# A Nanobody on a Helical Face: Greasy Grooves, Charged Rims

Our target today is a DUF4142 domain-containing protein from Flavobacterium, and our binder is a nanobody. The site is mostly helical, and it poses a mixed chemical problem: apolar and aromatic side chains lie close to acids, a lysine and neutral polar groups. A binder has to bury grease without stranding charge. Everything here, structures and outcomes alike, is computed; nothing has been measured.

Target sequence: MKSLVLILFTVFSFIQNPTDVREQYYAASKSKQNADKFYNLLVKYNKENKTLLAYKGAALALKSKYTSDKKEKKELFIEGVTTIENSVKQEPSNAEIRLIRLSVQENTPKFLKYKANIEEDKKMILNSFEKQSKDLKEYIKIYVNQSKIFTEAEKQKIK

Starting nanobody: QVQLQESGGGLVQAGGSLRLSCAVSGITVSDYTMYWYRQAPGKQRELVAIIRLIGITNYADSAKGRFTISRDNTKNTVYLQMDNLKPEDTAVYYCNAKLFGRQYWGQGTQVTVSS

Computed backbone of the complex, before any changes:
């Protein structure tokens, strides 16, 4: 009994740092090989951190992009989207979760009909920018400047 | 085979400067989060500086304002510029590359700051 409890506490101390997962998501967006690694990192995650759950959803969506079997591709995408949406519902004020959803929706083909929240998420991210940690602010700036869905007026709000 | 080779360490007077280099082969530095760590005798290895894939940098409190991490992608090399050095900066400095739980370490370079 005591040994099992000690093991559980040790396992929780090995949970990925959100900043590390953020970097791994960026790497995952660059290649199938990294998307597979990111998927393997997160596929079994089922704990309470809603930001990590949102990254899991993004990992599933990325995996679906590179999956050729039509049934598996659809199942991965639906599970990914459902996981992201549950995370937003649980923590609607979490700007990193909103940024994850924004990035997935920006890069999802229009025929999959998962683009409805782009303007909502842009607005939430921009309006809450000054409240975010230094690392997340820097990440948001880089995302906004590289993304094609922000106007010049919107980019000015986070200078 | 992945190799990280630190260089540029040595003996320097307090208030002086050094520039450390980490020449990397077998991986591309811009595909990894790159770190500088240091370990003084009898102490645990501690983080000094980070440069992330997208170029964001972070520093330990002891390094802020004095140290600058940078990356030259054409030379596949990471640098640590160390200014206003203090005796407490004396340590072996290690370069580290990390992504997806995989890590690579250099052998380290000695920095000694005399008073």
């Amino acid at each position: 009994m005591k040994s099992l409890v000690l093991i559980l506490f040790t396992v929780f101390s090995f949970i990925q740092n959100p900043t590390d997962v953020r970097e791994q998501y960026y790497a995952a967006s660059k290649s199938k090989q990294n998307a597979d690694k990111f998927y393997n990192l997160l596929v079994k995650y089922n704990k309470e951190n809603k930001t990590l759950l949102a990254y899991k959803g993004a990992a599933l969506a990325l995996k679906s992009k590179y999956t050729s079997d039509k049934k598996e591709k659809k199942e991965l995408f639906i599970e990914g989207v459902t996981t992201i949406e549950n995370s937003v519902k649980q923590e609607p004020s979490n700007a990193e979760i909103r940024l994850i959803r924004l990035s997935v929706q920006e890069n999802t083909p229009k025929f999959l009909k998962y683009k409805a929240n782009i303007e909502e998420d842009k607005k939430m991210i921009l309006n809450s920018f000054e409240k975010q940690s230094k690392d997340l602010k820097e990440y948001i700036k880089i995302y906004v400047n590289q993304s094609k869905i922000f106007t010049e007026a919107e980019k000015q709000k986070i200078k | 085979q992945v190799q990280l080779q630190e260089s540029g360490g040595g003996l320097v007077q307090a208030g002086g400067s050094l520039r450390l280099s980490c020449a990397v082969s077998g991986i591309t530095v811009s595909d990894y989060t790159m770190y500088w760590y240091r370990q003084a005798p009898g102490k645990q290895r501690e983080l000094v500086a980070i440069i992330r894939l997208i170029g964001i940098t972070n520093y330990a409190d002891s390094a802020k304002g004095r140290f600058t991490i940078s990356r030259d992608n054409t030379k596949n090399t990471v640098y640590l510029q160390m200014d206003n050095l203090k005796p407490e900066d004396t340590a072996v400095y290690y370069c580290n590359a990390k992504l997806f739980g995989r890590q690579y370490w250099g052998q380290g370079t000695q920095v000694t700051v005399s008073s």

Numbering simply runs along each chain as shown. In the starting model, the binder's second loop, CDR2, places R52, L53, I54 and I56 along the target's T19, E23, Y26, Y139 and I142. Its third loop, CDR3, sends F100 in among the target's Q24, A27, N34, K37 and F38. Each candidate below changes the best design so far, beginning with this one.

## T33→K/L99→N

Basically, T33→K/L99→N is predicted to push binding downward, so the starting design stays. In CDR1, T33 hardly meets the target's E23; K33 forms a salt bridge with the target's D20, a sensible pairing of opposite charges. In CDR3, L99 packs against Q24, while N99 makes only faint contact with Q24 and A27. The whole pose moves, and binder residue N58 loses its hydrogen bond to D135. The contacts don't settle why the new salt bridge fails to pay off.

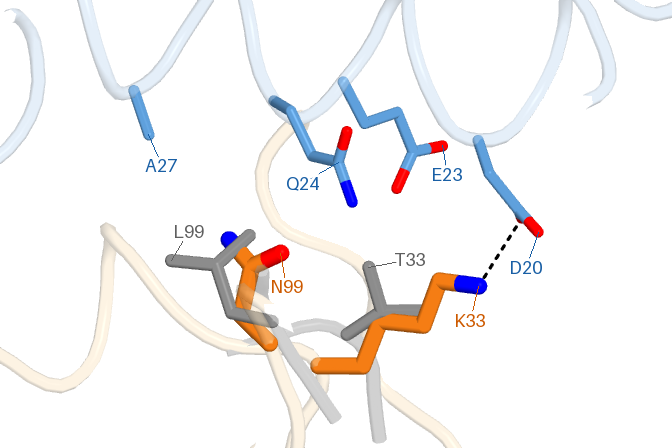
Close-up of T33→K/L99→N with target residues D20, E23, Q24 and A27; the old side chains are gray, the new ones orange and the target's residues blue. Dashes in these pictures mark polar contacts in a single prediction; the discussion ignores those that don't recur across predictions.

## L53→Y/F100→N

The sequence containing L53→Y/F100→N is predicted to bind the target far more loosely, and the start remains our reference. L53 in CDR2 packs on E23, Y26 and A27, and its backbone hydrogen-bonds to E23. F100 packs on Q24, A27, N34, K37 and F38. With both replaced, the model finds no dependable placement. One likely reason is that N100 puts a polar amide where an aromatic ring met the target's F38, but Y53 may share the blame.

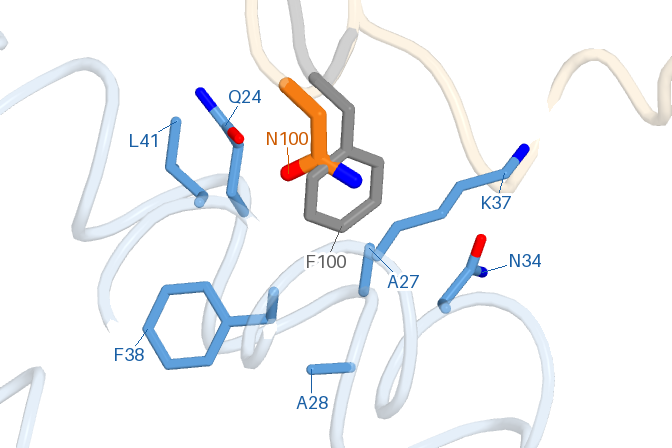
Close-up of F100→N with target residues Q24, A27, A28, N34, K37, F38 and L41.

## L99→H/F100→E

Annotation for the binder: L99→H/F100→E is predicted to make it bind the target much worse. The start is kept. These CDR3 neighbors both touch Q24 in the starting model, and F100 reaches on to A27 and F38. Again no trustworthy pose emerges. E100 could in principle attract the target's K37, but it also brings a negative charge to apolar F38, which probably hurts. H99 changes at the same time, so the damage can't be divided.

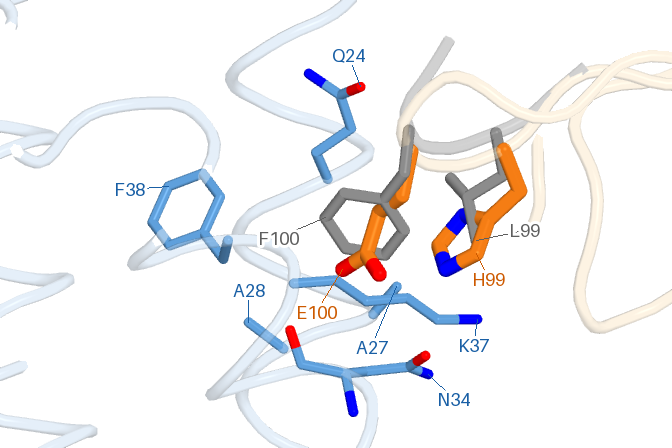
Close-up of L99→H/F100→E laid onto the earlier design's pose, with target residues Q24, A27, A28, N34, K37 and F38.

## L53→N/G101→P

Basically, L53→N/G101→P is predicted to push binding nowhere: it comes out about level, and the start is retained. N53 keeps its packing on E23 and Y26 but gives up A27, and its side chain now hydrogen-bonds to E23's backbone. P101 packs on the target's L6. As the pose shifts, binder D31 gains a salt bridge with K30 and a hydrogen bond to N34, while N58 loses D135 and F100 loses its packing on Q24. Perhaps the polar gains and the lost contacts roughly cancel.

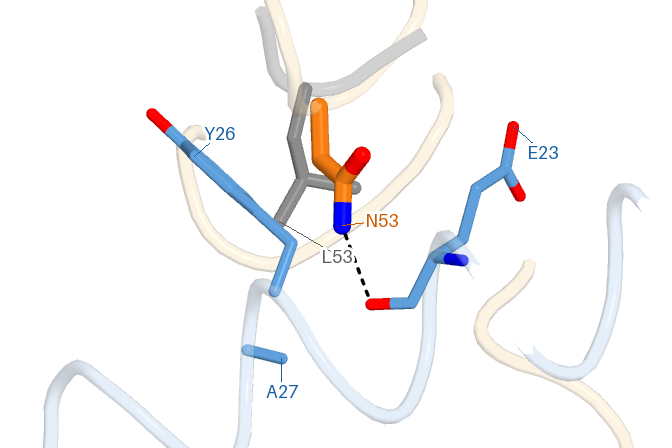
Close-up of L53→N with target residues E23, Y26 and A27.

## T33→V/L99→K

The sequence containing T33→V/L99→K is predicted to bind the target far more loosely, so the start carries on. T33 contributes little directly, and L99 packs on Q24. V33 is apolar and K99 is charged, and the modelled complex can't be placed with any confidence. K99's charge has no opposite charge to pair with on neutral Q24, which may contribute. Without a reliable pose, though, the contacts can't tell us which change matters.

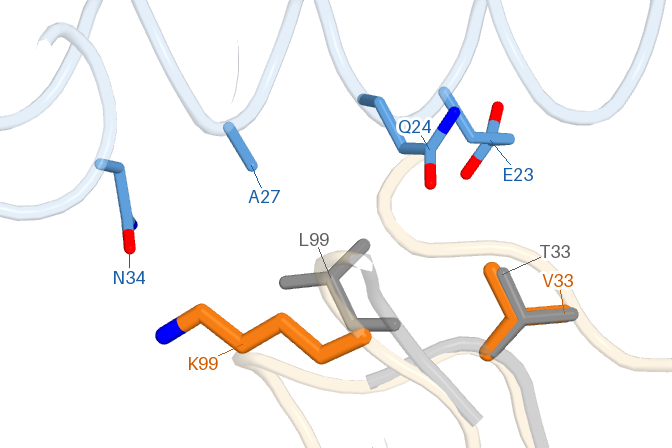
Close-up of T33→V/L99→K laid onto the earlier design's pose, with target residues E23, Q24, A27 and N34.

## R52→P/L53→V

Annotation for the binder: R52→P/L53→V is predicted to make it bind the target much worse, leaving the start in place. R52 packs on T19 and E23, and L53 sits beside it on E23, Y26 and A27. The altered loop yields no secure pose. P52 removes a positive charge that faces acidic E23, a plausible cost. L53→V is gentler on paper, one apolar side chain for a smaller one, but this pair can't clear it.

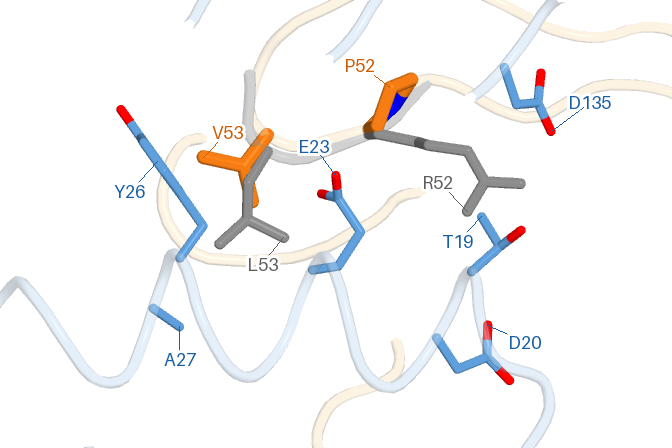
Close-up of R52→P/L53→V laid onto the earlier design's pose, with target residues T19, D20, E23, Y26, A27 and D135.

## Y35→P/L99→G

Basically, Y35→P/L99→G is predicted to push binding upward, and both changes are carried forward. Y35 only grazes D20, and P35 has no steady target contact at all. G99 leaves just a light touch on Q24 where L99 packed. The gains lie elsewhere: after a shift in pose, D31 packs on A27, pairs with K30 and hydrogen-bonds to N34. Those new contacts for an acidic side chain may outweigh the losses, which include L53's backbone hydrogen bond to E23 and N58's bond to D135. Neither change is isolated.

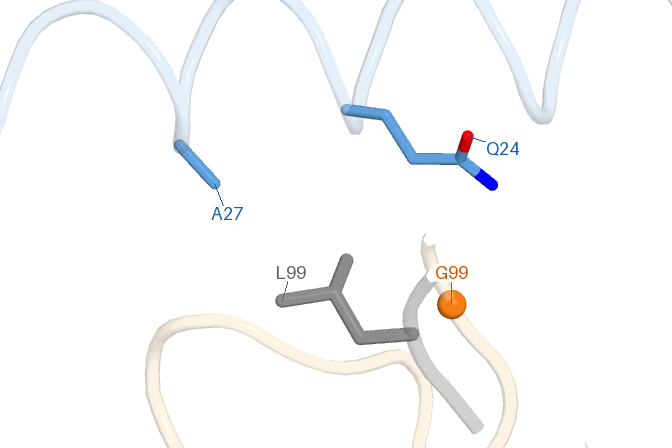
Close-up of L99→G with target residues Q24 and A27.

## R52→N/F100→H

The sequence containing R52→N/F100→H is predicted to bind the target far more loosely, so the P35/G99 design stays. In that design R52 forms salt bridges with E23 and D135, and F100 still packs among Q24, A27, N34, K37 and F38. The model no longer commits to a pose. N52 has no charge to offer those acids, and H100 is more polar than phenylalanine. Either loss could matter, and the pair doesn't separate them.

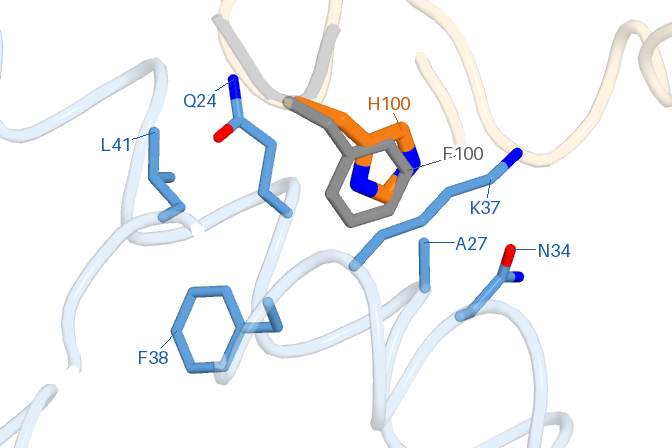
Close-up of F100→H laid onto the earlier design's pose, with target residues Q24, A27, N34, K37, F38 and L41.

## L53→V/I56→V

Annotation for the binder: L53→V/I56→V is predicted to make it bind the target better, and both valines are carried forward. V53 keeps the packing on E23 and Y26, and its backbone hydrogen bond to E23 returns. V56 still packs on E138, just as I56 did. Both positions stay apolar with slightly smaller side chains. The regained bond may help, but the contacts show no clear benefit from V56 itself.

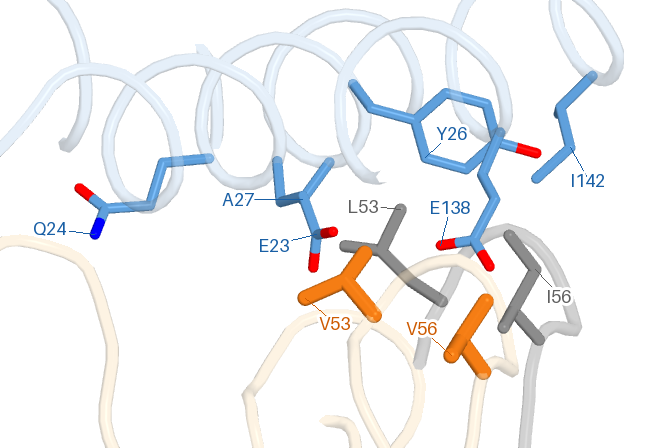
Close-up of L53→V/I56→V with target residues E23, Q24, Y26, A27, E138 and I142.

## D31→E/F100→Y

Basically, D31→E/F100→Y is predicted to push binding sharply downward, and the double-valine design stays. E31 keeps the negative charge, the hydrogen bond to N34 and the packing on A27. Y100 keeps Q24 and K37 but loses its packing on N34 and F38, along with the backbone hydrogen bond to Q24. V53 also comes away from Y26. The added hydroxyl probably sits poorly in a spot that suits a plain aromatic ring, though E31 isn't ruled out.

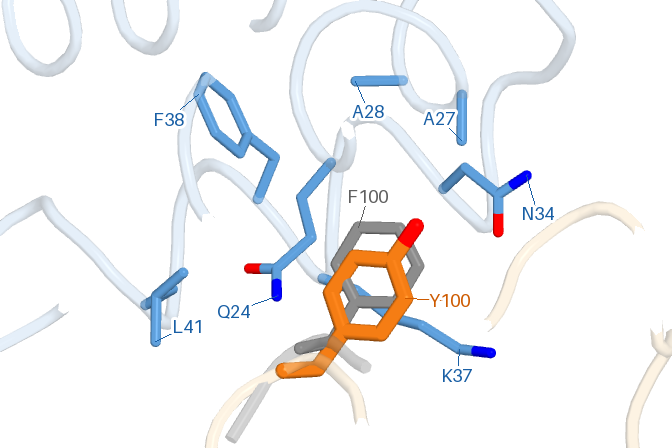
Close-up of F100→Y with target residues Q24, A27, A28, N34, K37, F38 and L41.

## D31→L/V56→Q

The sequence containing D31→L/V56→Q is predicted to bind the target far more loosely, so nothing is carried forward. D31 packs on A27 and hydrogen-bonds to N34; V56 packs on E138. Afterward, the placement is too uncertain to read. A leucine side chain can't hydrogen-bond to N34, which may be part of the trouble. Q56 also swaps an apolar group for a polar one, so responsibility remains shared.

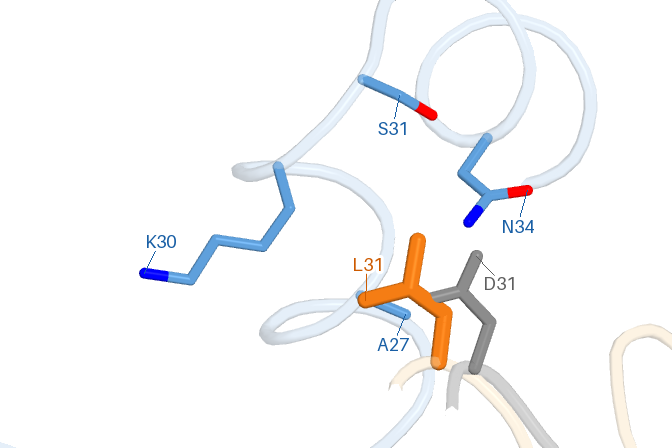
Close-up of D31→L with target residues A27, K30, S31 and N34.

## Y32→T/Y104→T

Annotation for the binder: Y32→T/Y104→T is predicted to make it bind the target worse, and the best design so far is unchanged. Y32, in CDR1, hydrogen-bonds to K37, whereas T32 finds no lasting contact. Position 104 in CDR3 has no steady target contact before or after. The pose moves too. Losing the bond to K37 is the simplest reading: threonine keeps a hydroxyl, but on a much smaller side chain.

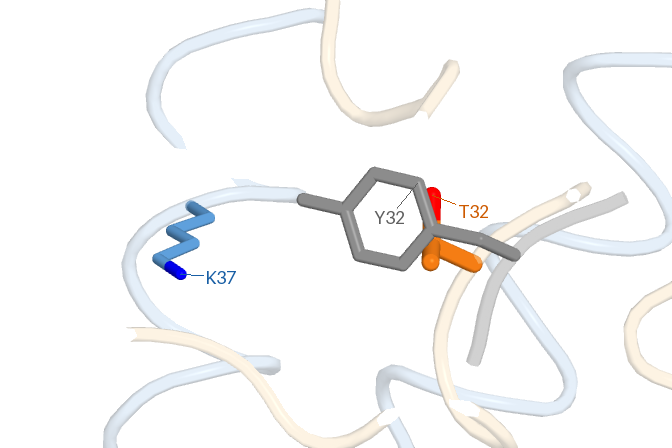
Close-up of Y32→T with target residue K37.

## Y32→L/G99→T

Basically, Y32→L/G99→T is predicted to push binding downward, and we keep the same design. L32 can't replace the hydrogen bond to K37 and ends up without steady contact. T99, like G99, only brushes Q24. In the shifted pose F100 picks up packing on A28 but drops its backbone hydrogen bond to Q24. The lost polar contacts may outweigh that apolar gain.

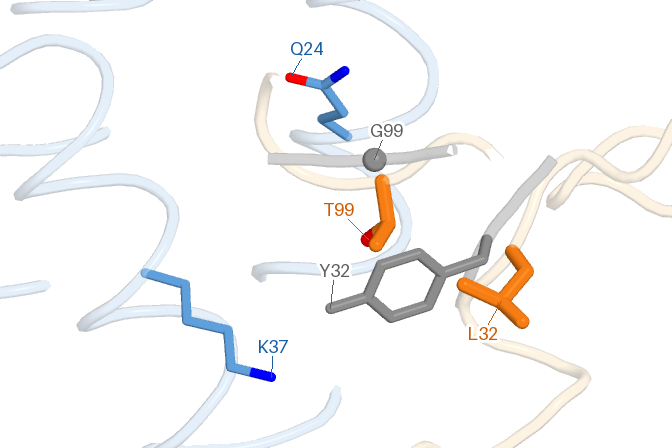
Close-up of Y32→L/G99→T with target residues Q24 and K37.

## V56→I/R102→P

The sequence containing V56→I/R102→P is predicted to bind the target more loosely, so V56 and R102 stay. I56 does what a larger apolar side chain might: it holds E138 and adds packing on I142. Position 102 touches nothing steadily in either version. Yet D31 loses A27, and F100 trades its backbone hydrogen bond to Q24 for packing on A27. Those losses may cost more than I142 returns, and P102 could have an indirect part.

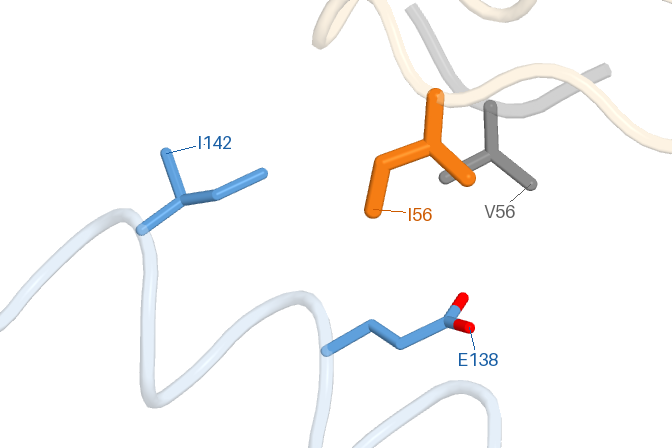
Close-up of V56→I with target residues E138 and I142.

## R52→Y/R102→K

Annotation for the binder: R52→Y/R102→K is predicted to make it bind the target much worse, and it is set aside. R52 now has salt bridges with three acids, E23, D135 and E138. Y52 keeps the packing on E23 but has no positive charge to offer them, a likely reason for the drop. New contacts, I54's backbone hydrogen bond to E23 and F100's packing on A27, don't make up for it. Position 102 again makes no steady contact.

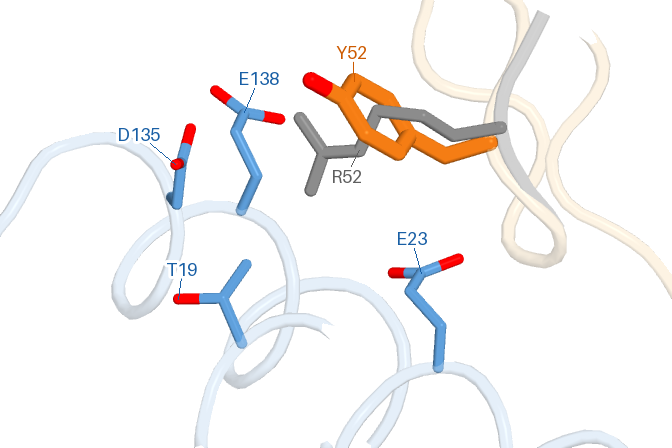
Close-up of R52→Y with target residues T19, E23, D135 and E138.

## I27→W/V53→R

Basically, I27→W/V53→R is predicted to push binding sharply downward, and the best design so far stands. I27 barely meets K37, while V53 packs on E23 and Y26 and hydrogen-bonds to E23 through its backbone. The changed binder has no pose we can rely on. R53 might have attracted E23, but it also puts a large charged side chain where a small apolar one met Y26. W27 adds bulk as well, so the cause stays open.

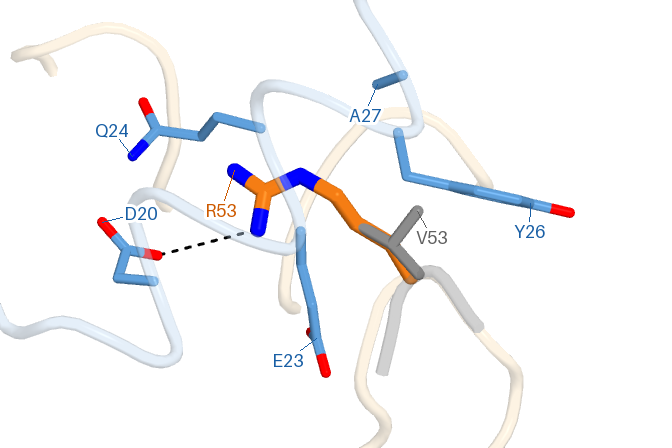
Close-up of V53→R with target residues D20, E23, Q24, Y26 and A27.

## The design we end with

The overall best is the start plus Y35→P/L99→G/L53→V/I56→V, and it is predicted to bind far better than the start.

Final nanobody: QVQLQESGGGLVQAGGSLRLSCAVSGITVSDYTMPWYRQAPGKQRELVAIIRVIGVTNYADSAKGRFTISRDNTKNTVYLQMDNLKPEDTAVYYCNAKGFGRQYWGQGTQVTVSS

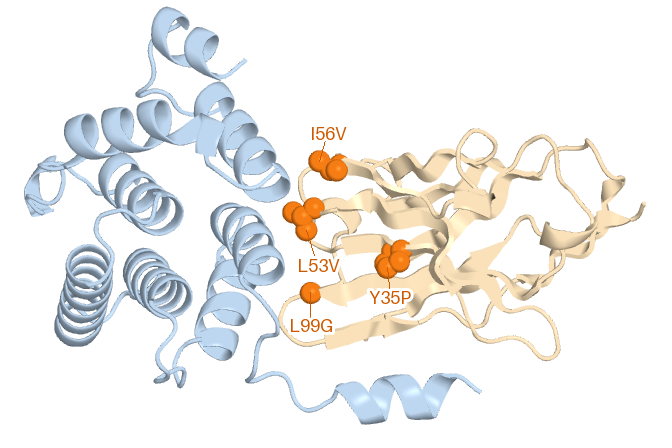
The whole final complex, with the target pale blue, the binder pale orange and the side chains that differ from the start as orange spheres.

## What this target wants from a binder

The predictions favor phenylalanine at binder position 100, against Q24, N34, K37 and F38. Asparagine, glutamate, histidine and tyrosine all fare far worse there, though always alongside another change. Position 52 favors arginine, facing E23, D135 and E138; proline, asparagine and tyrosine all lack its charge and fall well short, with the same caveat.

Position 53 favors a modest apolar side chain against Y26, and valine serves in the final design. Asparagine came out level in the starting background, so polarity alone isn't disqualifying; tyrosine and arginine appear only in poor pairs. Valine also looks best at 56, with isoleucine and glutamine both in losing pairs. I54, never changed, packs on E23, Y26, Y139 and I142, so its apolar side chain seems worth keeping.

In CDR1, keep D31 for N34 and Y32 for K37, remembering that D31's replacements were never tested alone. Glycine at 99 belongs to a winning pair, while asparagine, histidine, lysine and threonine sit in losing ones; the contacts don't explain why.

So the predictions favor a plain aromatic ring in the groove, a positive charge toward the acids and compact apolar side chains between them. They advise against adding polarity at 100, removing the charge at 52, or judging a change by one new contact while others slip away.